Interviewer: A tyrosine on one of the target's helices sits at the heart of this site, with several binder side chains gathered around it. The target is a nucleotidyltransferase domain protein from the Terrabacteria group, and the design is a 69-residue minibinder.

Target sequence: MGYRMPDLAKRAMELNSELNRIVGILKARDVDKVILFGSLVDGRVGSTSDIDLIIVDNTDKRFLDRLGDIYSAVQPRVATDLLVYTPDELERLVEESSFVREAVLRGRVVYEKDS

Starting binder: PSIAYKIVRQEWLTAKFYNRSIILAMGIILEILQSEKYKEEYAEAKKASKEQEALIKKLEALLEILKDQ

How do they meet?

Designer: The binder's first helix runs past that tyrosine, Tyr71, and across a target strand, while its second helix lies near the target's Arg62, Leu64 and Arg92. Every structure, gain, loss and neutral effect here is a computational estimate rather than a measurement. Each round is compared with the baseline, the best design so far.

Interviewer: We begin with L24Y. The binder's Leu24, in the first helix, rests against the target's Leu83 and Phe99. What happens?

Designer: The mutation is computed to be neutral, so the baseline stays. Tyr24 lies against the target's Asp81 instead. The binder's Ile28 loses the target's Leu83, while its Tyr38 gains contact with Arg92, so losses and gains may cancel.

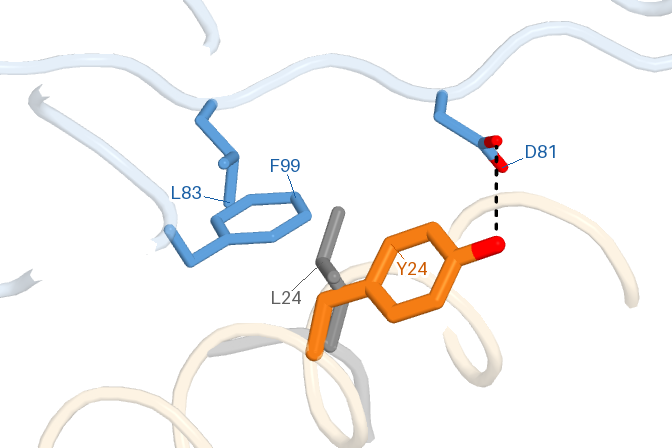
L24Y near the target's Asp81, Leu83 and Phe99, with the old side chain gray, the new one orange and target residues blue. Throughout, dashed lines are the polar contacts of just the one model drawn; the discussion ignores those that don't recur across predictions.

Interviewer: What about Y18I? Tyr18, in the same helix, covers the target's Leu67, Gly68 and Tyr71 and hydrogen-bonds to its Leu64 backbone.

Designer: That variant is less likely to bind, by the model. Ile18 keeps only the Tyr71 contact, probably because a short, branched side chain cannot span the target helix as a ring does.

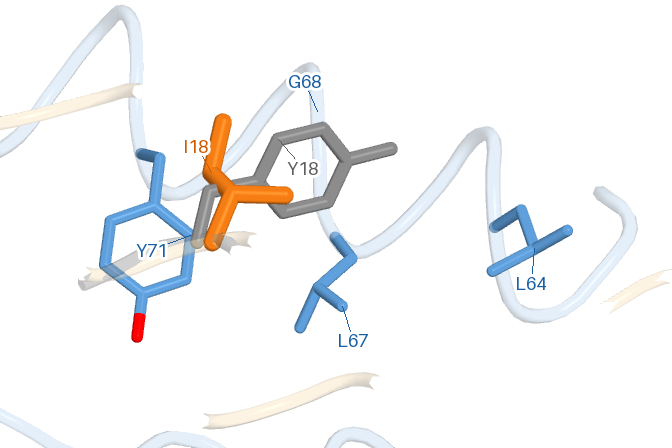
Y18I beside the target's Leu64, Leu67, Gly68 and Tyr71.

Interviewer: E31L replaces a glutamate late in the first helix that hydrogen-bonds to the target's Ser97 and Ser98, including the Ser98 backbone.

Designer: It is computed to be strongly unfavorable, and no reliable bound arrangement emerges. A leucine side chain cannot accept hydrogen bonds, so this end of the helix presumably loses its anchor.

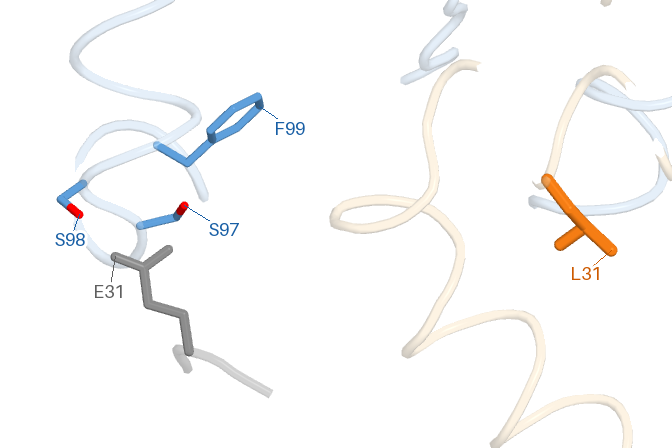
E31L, overlaid on the earlier design's pose, near the target's Ser97, Ser98 and Phe99.

Interviewer: And R20Q? Midway along that helix, Arg20 forms salt bridges with the target's Asp50 and Asp81.

Designer: By the model, the variant is about as likely to bind, and it is not kept. Gln20 only grazes Asp81. The bridges may be worth little overall, since pairing charges also costs them some contact with water.

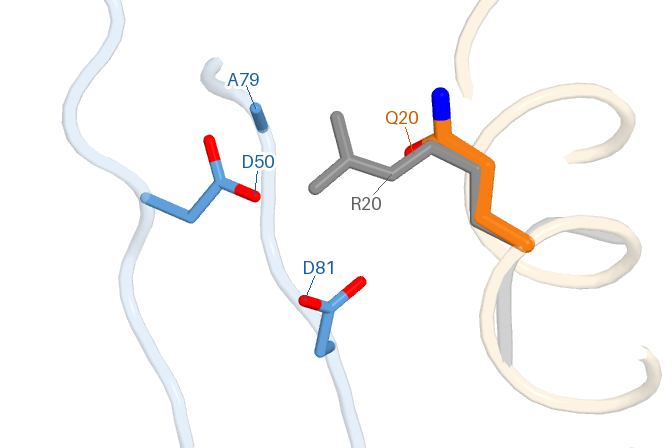
R20Q with the target's Asp50, Ala79 and Asp81.

Interviewer: A turn earlier comes F17I. Phe17 nestles among the target's Tyr71, Pro76, Val78 and Ala79, and its backbone hydrogen-bonds to Tyr71.

Designer: This design is far less likely to bind, by the model, which cannot place it with confidence. Isoleucine probably lacks the reach and flat face needed to fill the space between the target's helix and loop.

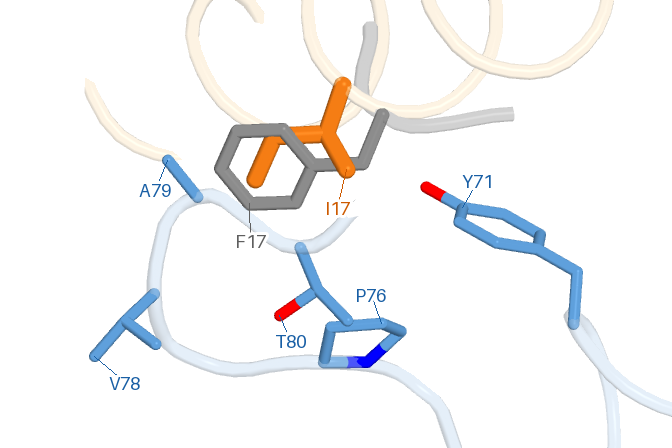
F17I among the target's Tyr71, Pro76, Val78 and Ala79.

Interviewer: K37E takes us to the second helix, where Lys37 sits close to the target's Arg92, also positively charged.

Designer: The mutation is computed to be strongly favorable and enters the baseline. Glu37 forms a salt bridge with Arg92, so the likely explanation is that repulsion has become attraction.

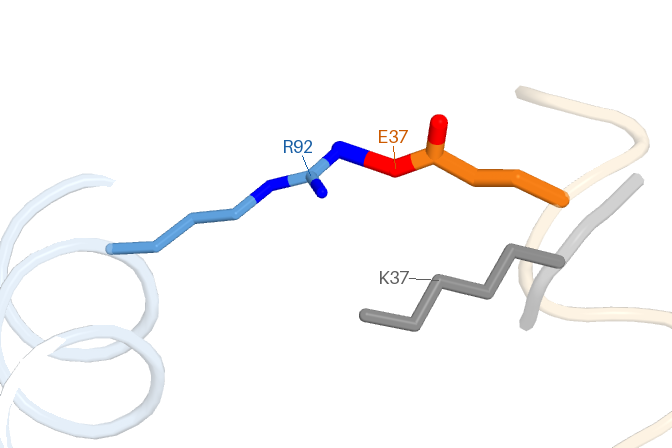
K37E beside the target's Arg92.

Interviewer: On that baseline, what does Y18F do? Tyr18 still bonds to the target's Leu64 backbone and lies over Leu67, Gly68 and Tyr71.

Designer: Its computed effect is neutral, and tyrosine stays. Phe18 gives up the hydrogen bond but retains the packing. Together with Y18I, this suggests that the ring matters more than its hydroxyl.

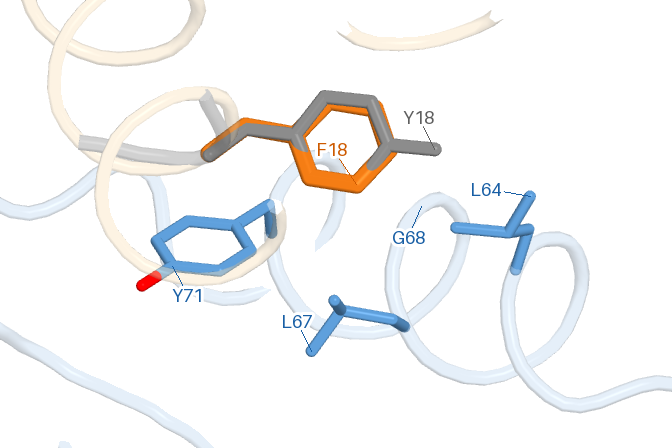
Y18F against the target's Leu64, Leu67, Gly68 and Tyr71.

Interviewer: Next is S21I. Ser21, in the first helix, touches the target's Tyr71 and hydrogen-bonds both to it and to the Leu82 backbone.

Designer: That is computed to be highly unfavorable, leaving no trustworthy picture of the complex. Isoleucine removes the hydroxyl linking the target's helix and strand, and probably adds bulk where there is little room.

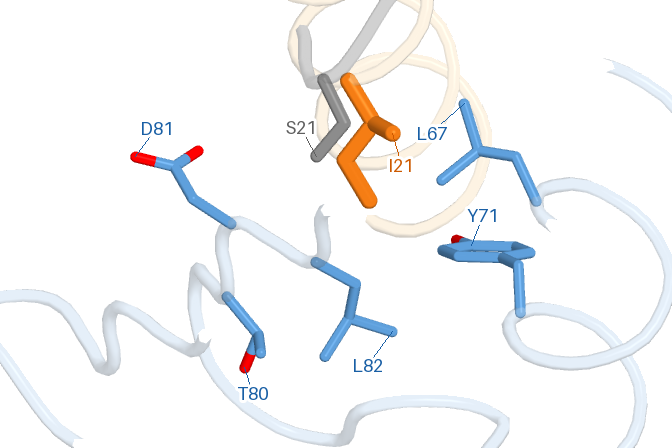
S21I near the target's Leu67, Tyr71, Asp81 and Leu82.

Interviewer: How does I28Q fare? Two turns along, Ile28 sits on the target's Leu83, Phe99 and Val100.

Designer: It is much less likely to bind, by the model. Gln28 trades that patch for a hydrogen bond to the target's Tyr85. New contacts appear elsewhere, but the binder's Phe17, Tyr18 and Glu31 all lose interactions. A polar amide seems a poor substitute on this hydrophobic surface.

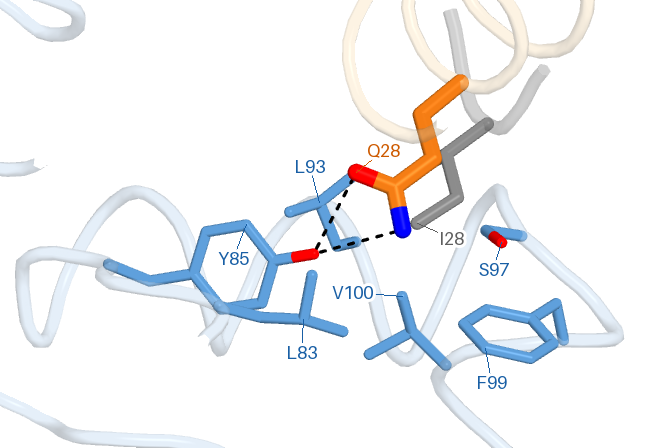
I28Q with the target's Leu83, Tyr85, Phe99 and Val100.

Interviewer: R20H returns to the arginine that pairs with the target's Asp50 and Asp81.

Designer: The model finds no real difference, so Arg20 remains. His20 hydrogen-bonds to Asp81, which the binder's Leu24 now touches too. As with glutamine, a full positive charge appears dispensable here.

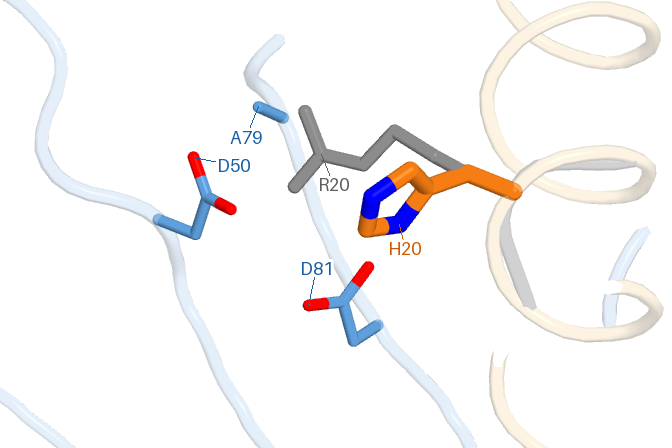
R20H near the target's Asp50, Ala79 and Asp81.

Interviewer: And Q10R? Early in the first helix, Gln10 leans on the target's Gln75 and hydrogen-bonds to the backbone of Gln75 and Pro76.

Designer: It is computed to be unfavorable. Arg10 still touches Gln75, but loses those bonds and comes near the target's Arg77. Lost bonding and charge repulsion could both contribute, despite a new contact between the binder's Ser21 and the target's Leu67.

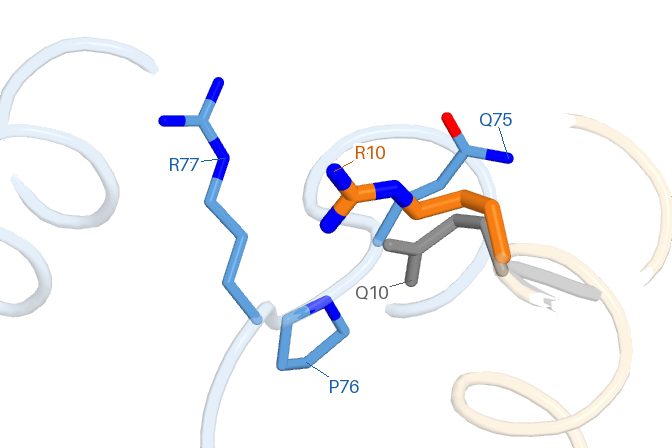
Q10R beside the target's Gln75, Pro76 and Arg77.

Interviewer: S21E puts glutamate in place of the serine bonded to the target's Tyr71 and Leu82. What follows?

Designer: The design is far less likely to bind, by the model. Glu21 presses against the target's Leu67, Tyr71, Leu82, Leu83 and negatively charged Asp81. The binder's Phe17 loses its backbone hydrogen bond, and its Ile22 and Ile28 lose packing. Since isoleucine also fares badly, crowding or the missing hydroxyl is the likely shared cause, perhaps worsened here by repulsion.

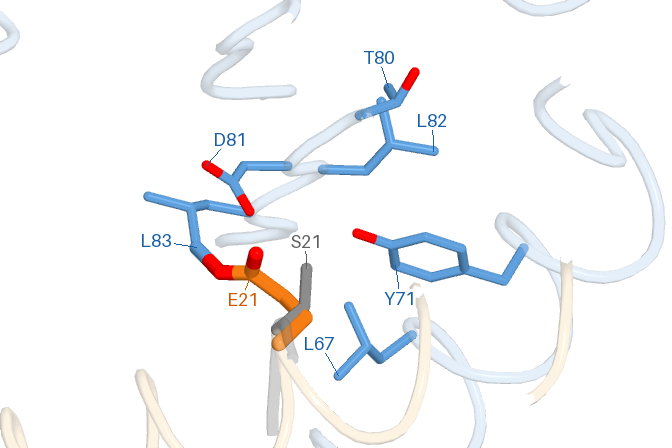
S21E among the target's Leu67, Tyr71, Asp81, Leu82 and Leu83.

Interviewer: Next door is I22L. The binder's Ile22 rests on the target's Leu64.

Designer: This is computed to be unfavorable. Leu22 only brushes the target's Leu64 and Leu67. The binder also loses the Tyr18 hydrogen bond and Ala48 contact with Leu64, and the Tyr38 bond to the target's Glu96. Moving the side chain's branch may alter how both helices sit.

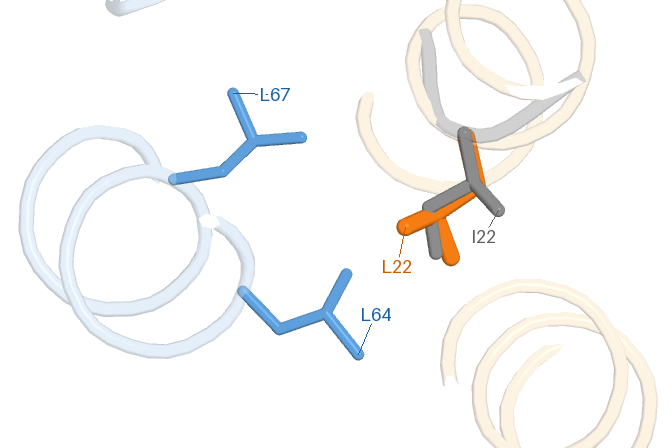
I22L beside the target's Leu64 and Leu67.

Interviewer: What about Y38D? In the baseline's second helix, Tyr38 lies against the target's Arg92 and hydrogen-bonds to it and to Glu96.

Designer: The variant is more likely to bind, by the model, making K37E+Y38D the baseline. Asp38 forms a salt bridge with Arg92, while the binder's Glu37 loses its own. Position 38 may simply be the better place from which to pair with that arginine.

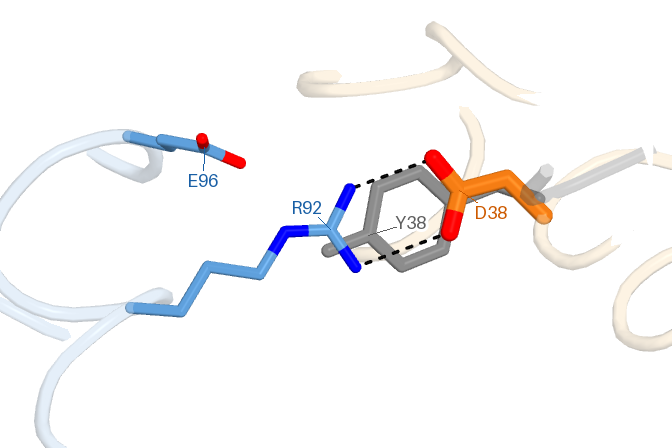
Y38D with the target's Arg92 and Glu96.

Interviewer: F17Y adds a hydroxyl to the ring lodged among the target's Tyr71, Pro76, Val78 and Ala79.

Designer: It is computed to be neutral and is not carried forward. Tyr17 preserves the same contacts, including the backbone hydrogen bond. Set beside F17I, that points to a need for an aromatic ring.

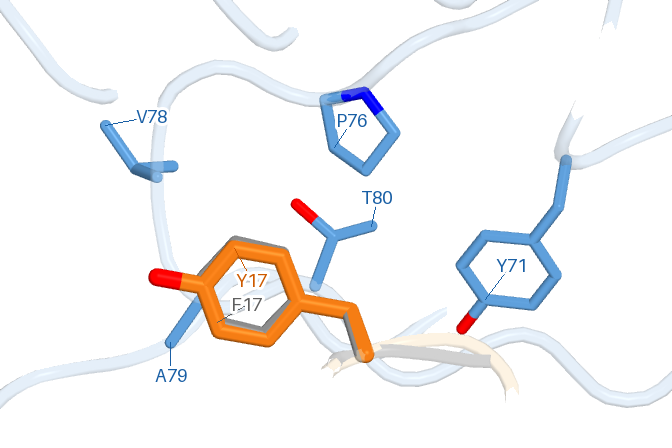
F17Y among the target's Tyr71, Pro76, Val78 and Ala79.

Interviewer: And A45L? Ala45, in the binder's second helix, only just reaches the target's Leu64.

Designer: Binding is about equally likely, by the model, so alanine stays. Leu45 settles against the target's Phe63 and Leu64, and the contacts do not explain why that brings no gain.

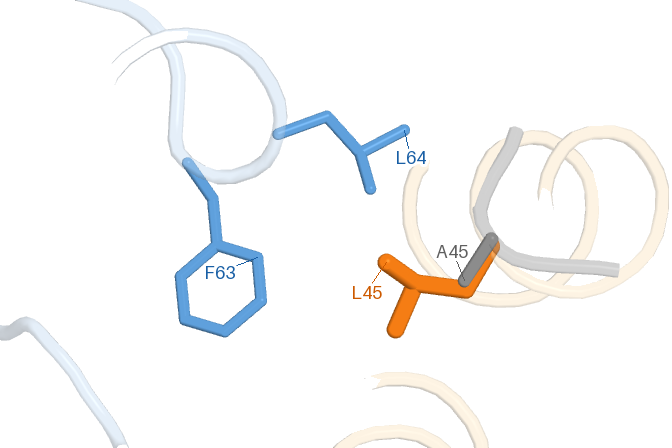
A45L near the target's Phe63 and Leu64.

Interviewer: Y18F comes up again, now with Asp38 in the binder. Tyr18 has the same bond to the target's Leu64 backbone and the same packing.

Designer: Once more the computed effect is neutral, and the baseline holds. Phe18 covers the target's Leu67, Gly68 and Tyr71 without the hydrogen bond, again suggesting that the hydroxyl is optional.

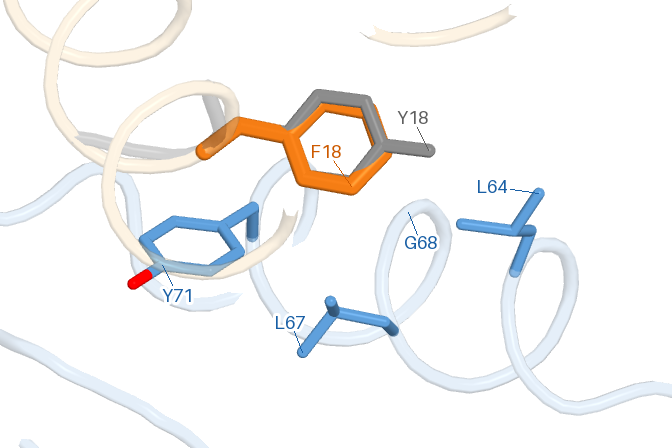
Y18F with the target's Leu64, Leu67, Gly68 and Tyr71.

Interviewer: I22Y puts a ring where Ile22 meets the target's Leu64. How does that go?

Designer: It is computed to be strongly unfavorable. Tyr22 contacts the target's Leu64 and Leu67, the binder's Ser21 also reaches Leu67, and its Tyr18 gains a bond to the target's Gly68 backbone. Those contacts do not account for the drop, though accommodating the ring might strain the fit.

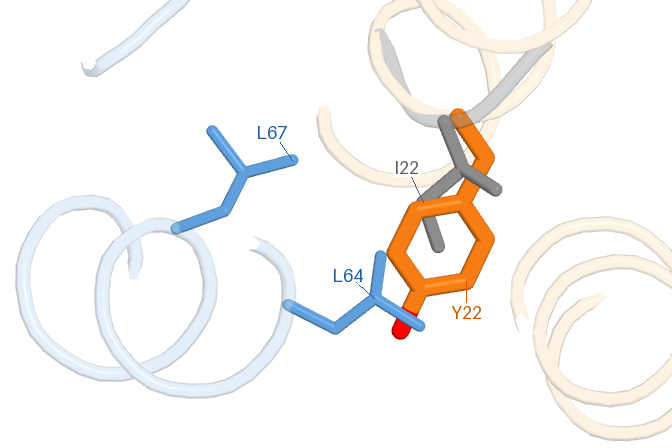
I22Y against the target's Leu64 and Leu67.

Interviewer: What of A45Y, at the alanine that skims the target's Leu64?

Designer: By the model, it is about as likely to bind as the baseline, which stands. Tyr45 reaches the target's Phe63 and Leu64 as leucine does, so this position seems to tolerate bulk without rewarding it.

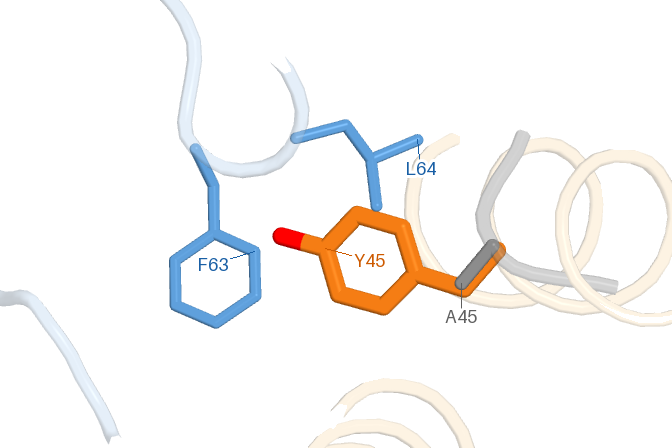
A45Y beside the target's Phe63 and Leu64.

Interviewer: Which design is best overall?

Designer: K37E+Y38D, which is far more likely to bind than the starting design, by the model.

Final binder: PSIAYKIVRQEWLTAKFYNRSIILAMGIILEILQSEEDKEEYAEAKKASKEQEALIKKLEALLEILKDQ

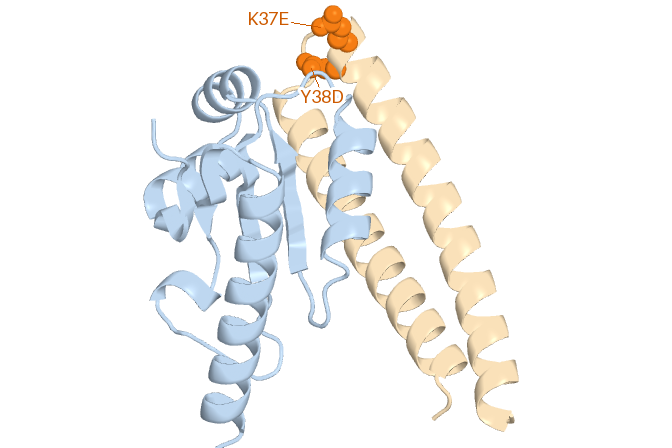
The final complex, with the target pale blue, the binder pale orange and the K37E+Y38D side chains as orange spheres.

Interviewer: So what does this target want from a binder?

Designer: Along the binder's first helix, the predictions favor aromatic rings at 17 and 18 around the target's Tyr71, and a small serine at 21 linking Tyr71 to the Leu82 backbone. They favor isoleucine at 22 against the target's Leu64, and at 28 on its Leu83, Phe99 and Val100. The binder's Gln10 and Glu31 flank this core with hydrogen bonds. On the second helix, the predicted gains come from acidic residues at 37 and 38, near the target's Arg92.

Binder positions 20, 24 and 45 tolerate the replacements tried. The predictions argue against bulk at 21, leucine or tyrosine at 22, a polar residue at 28, a hydrophobic one at 31, losing either ring, and positive charges beside the target's Arg77 or Arg92.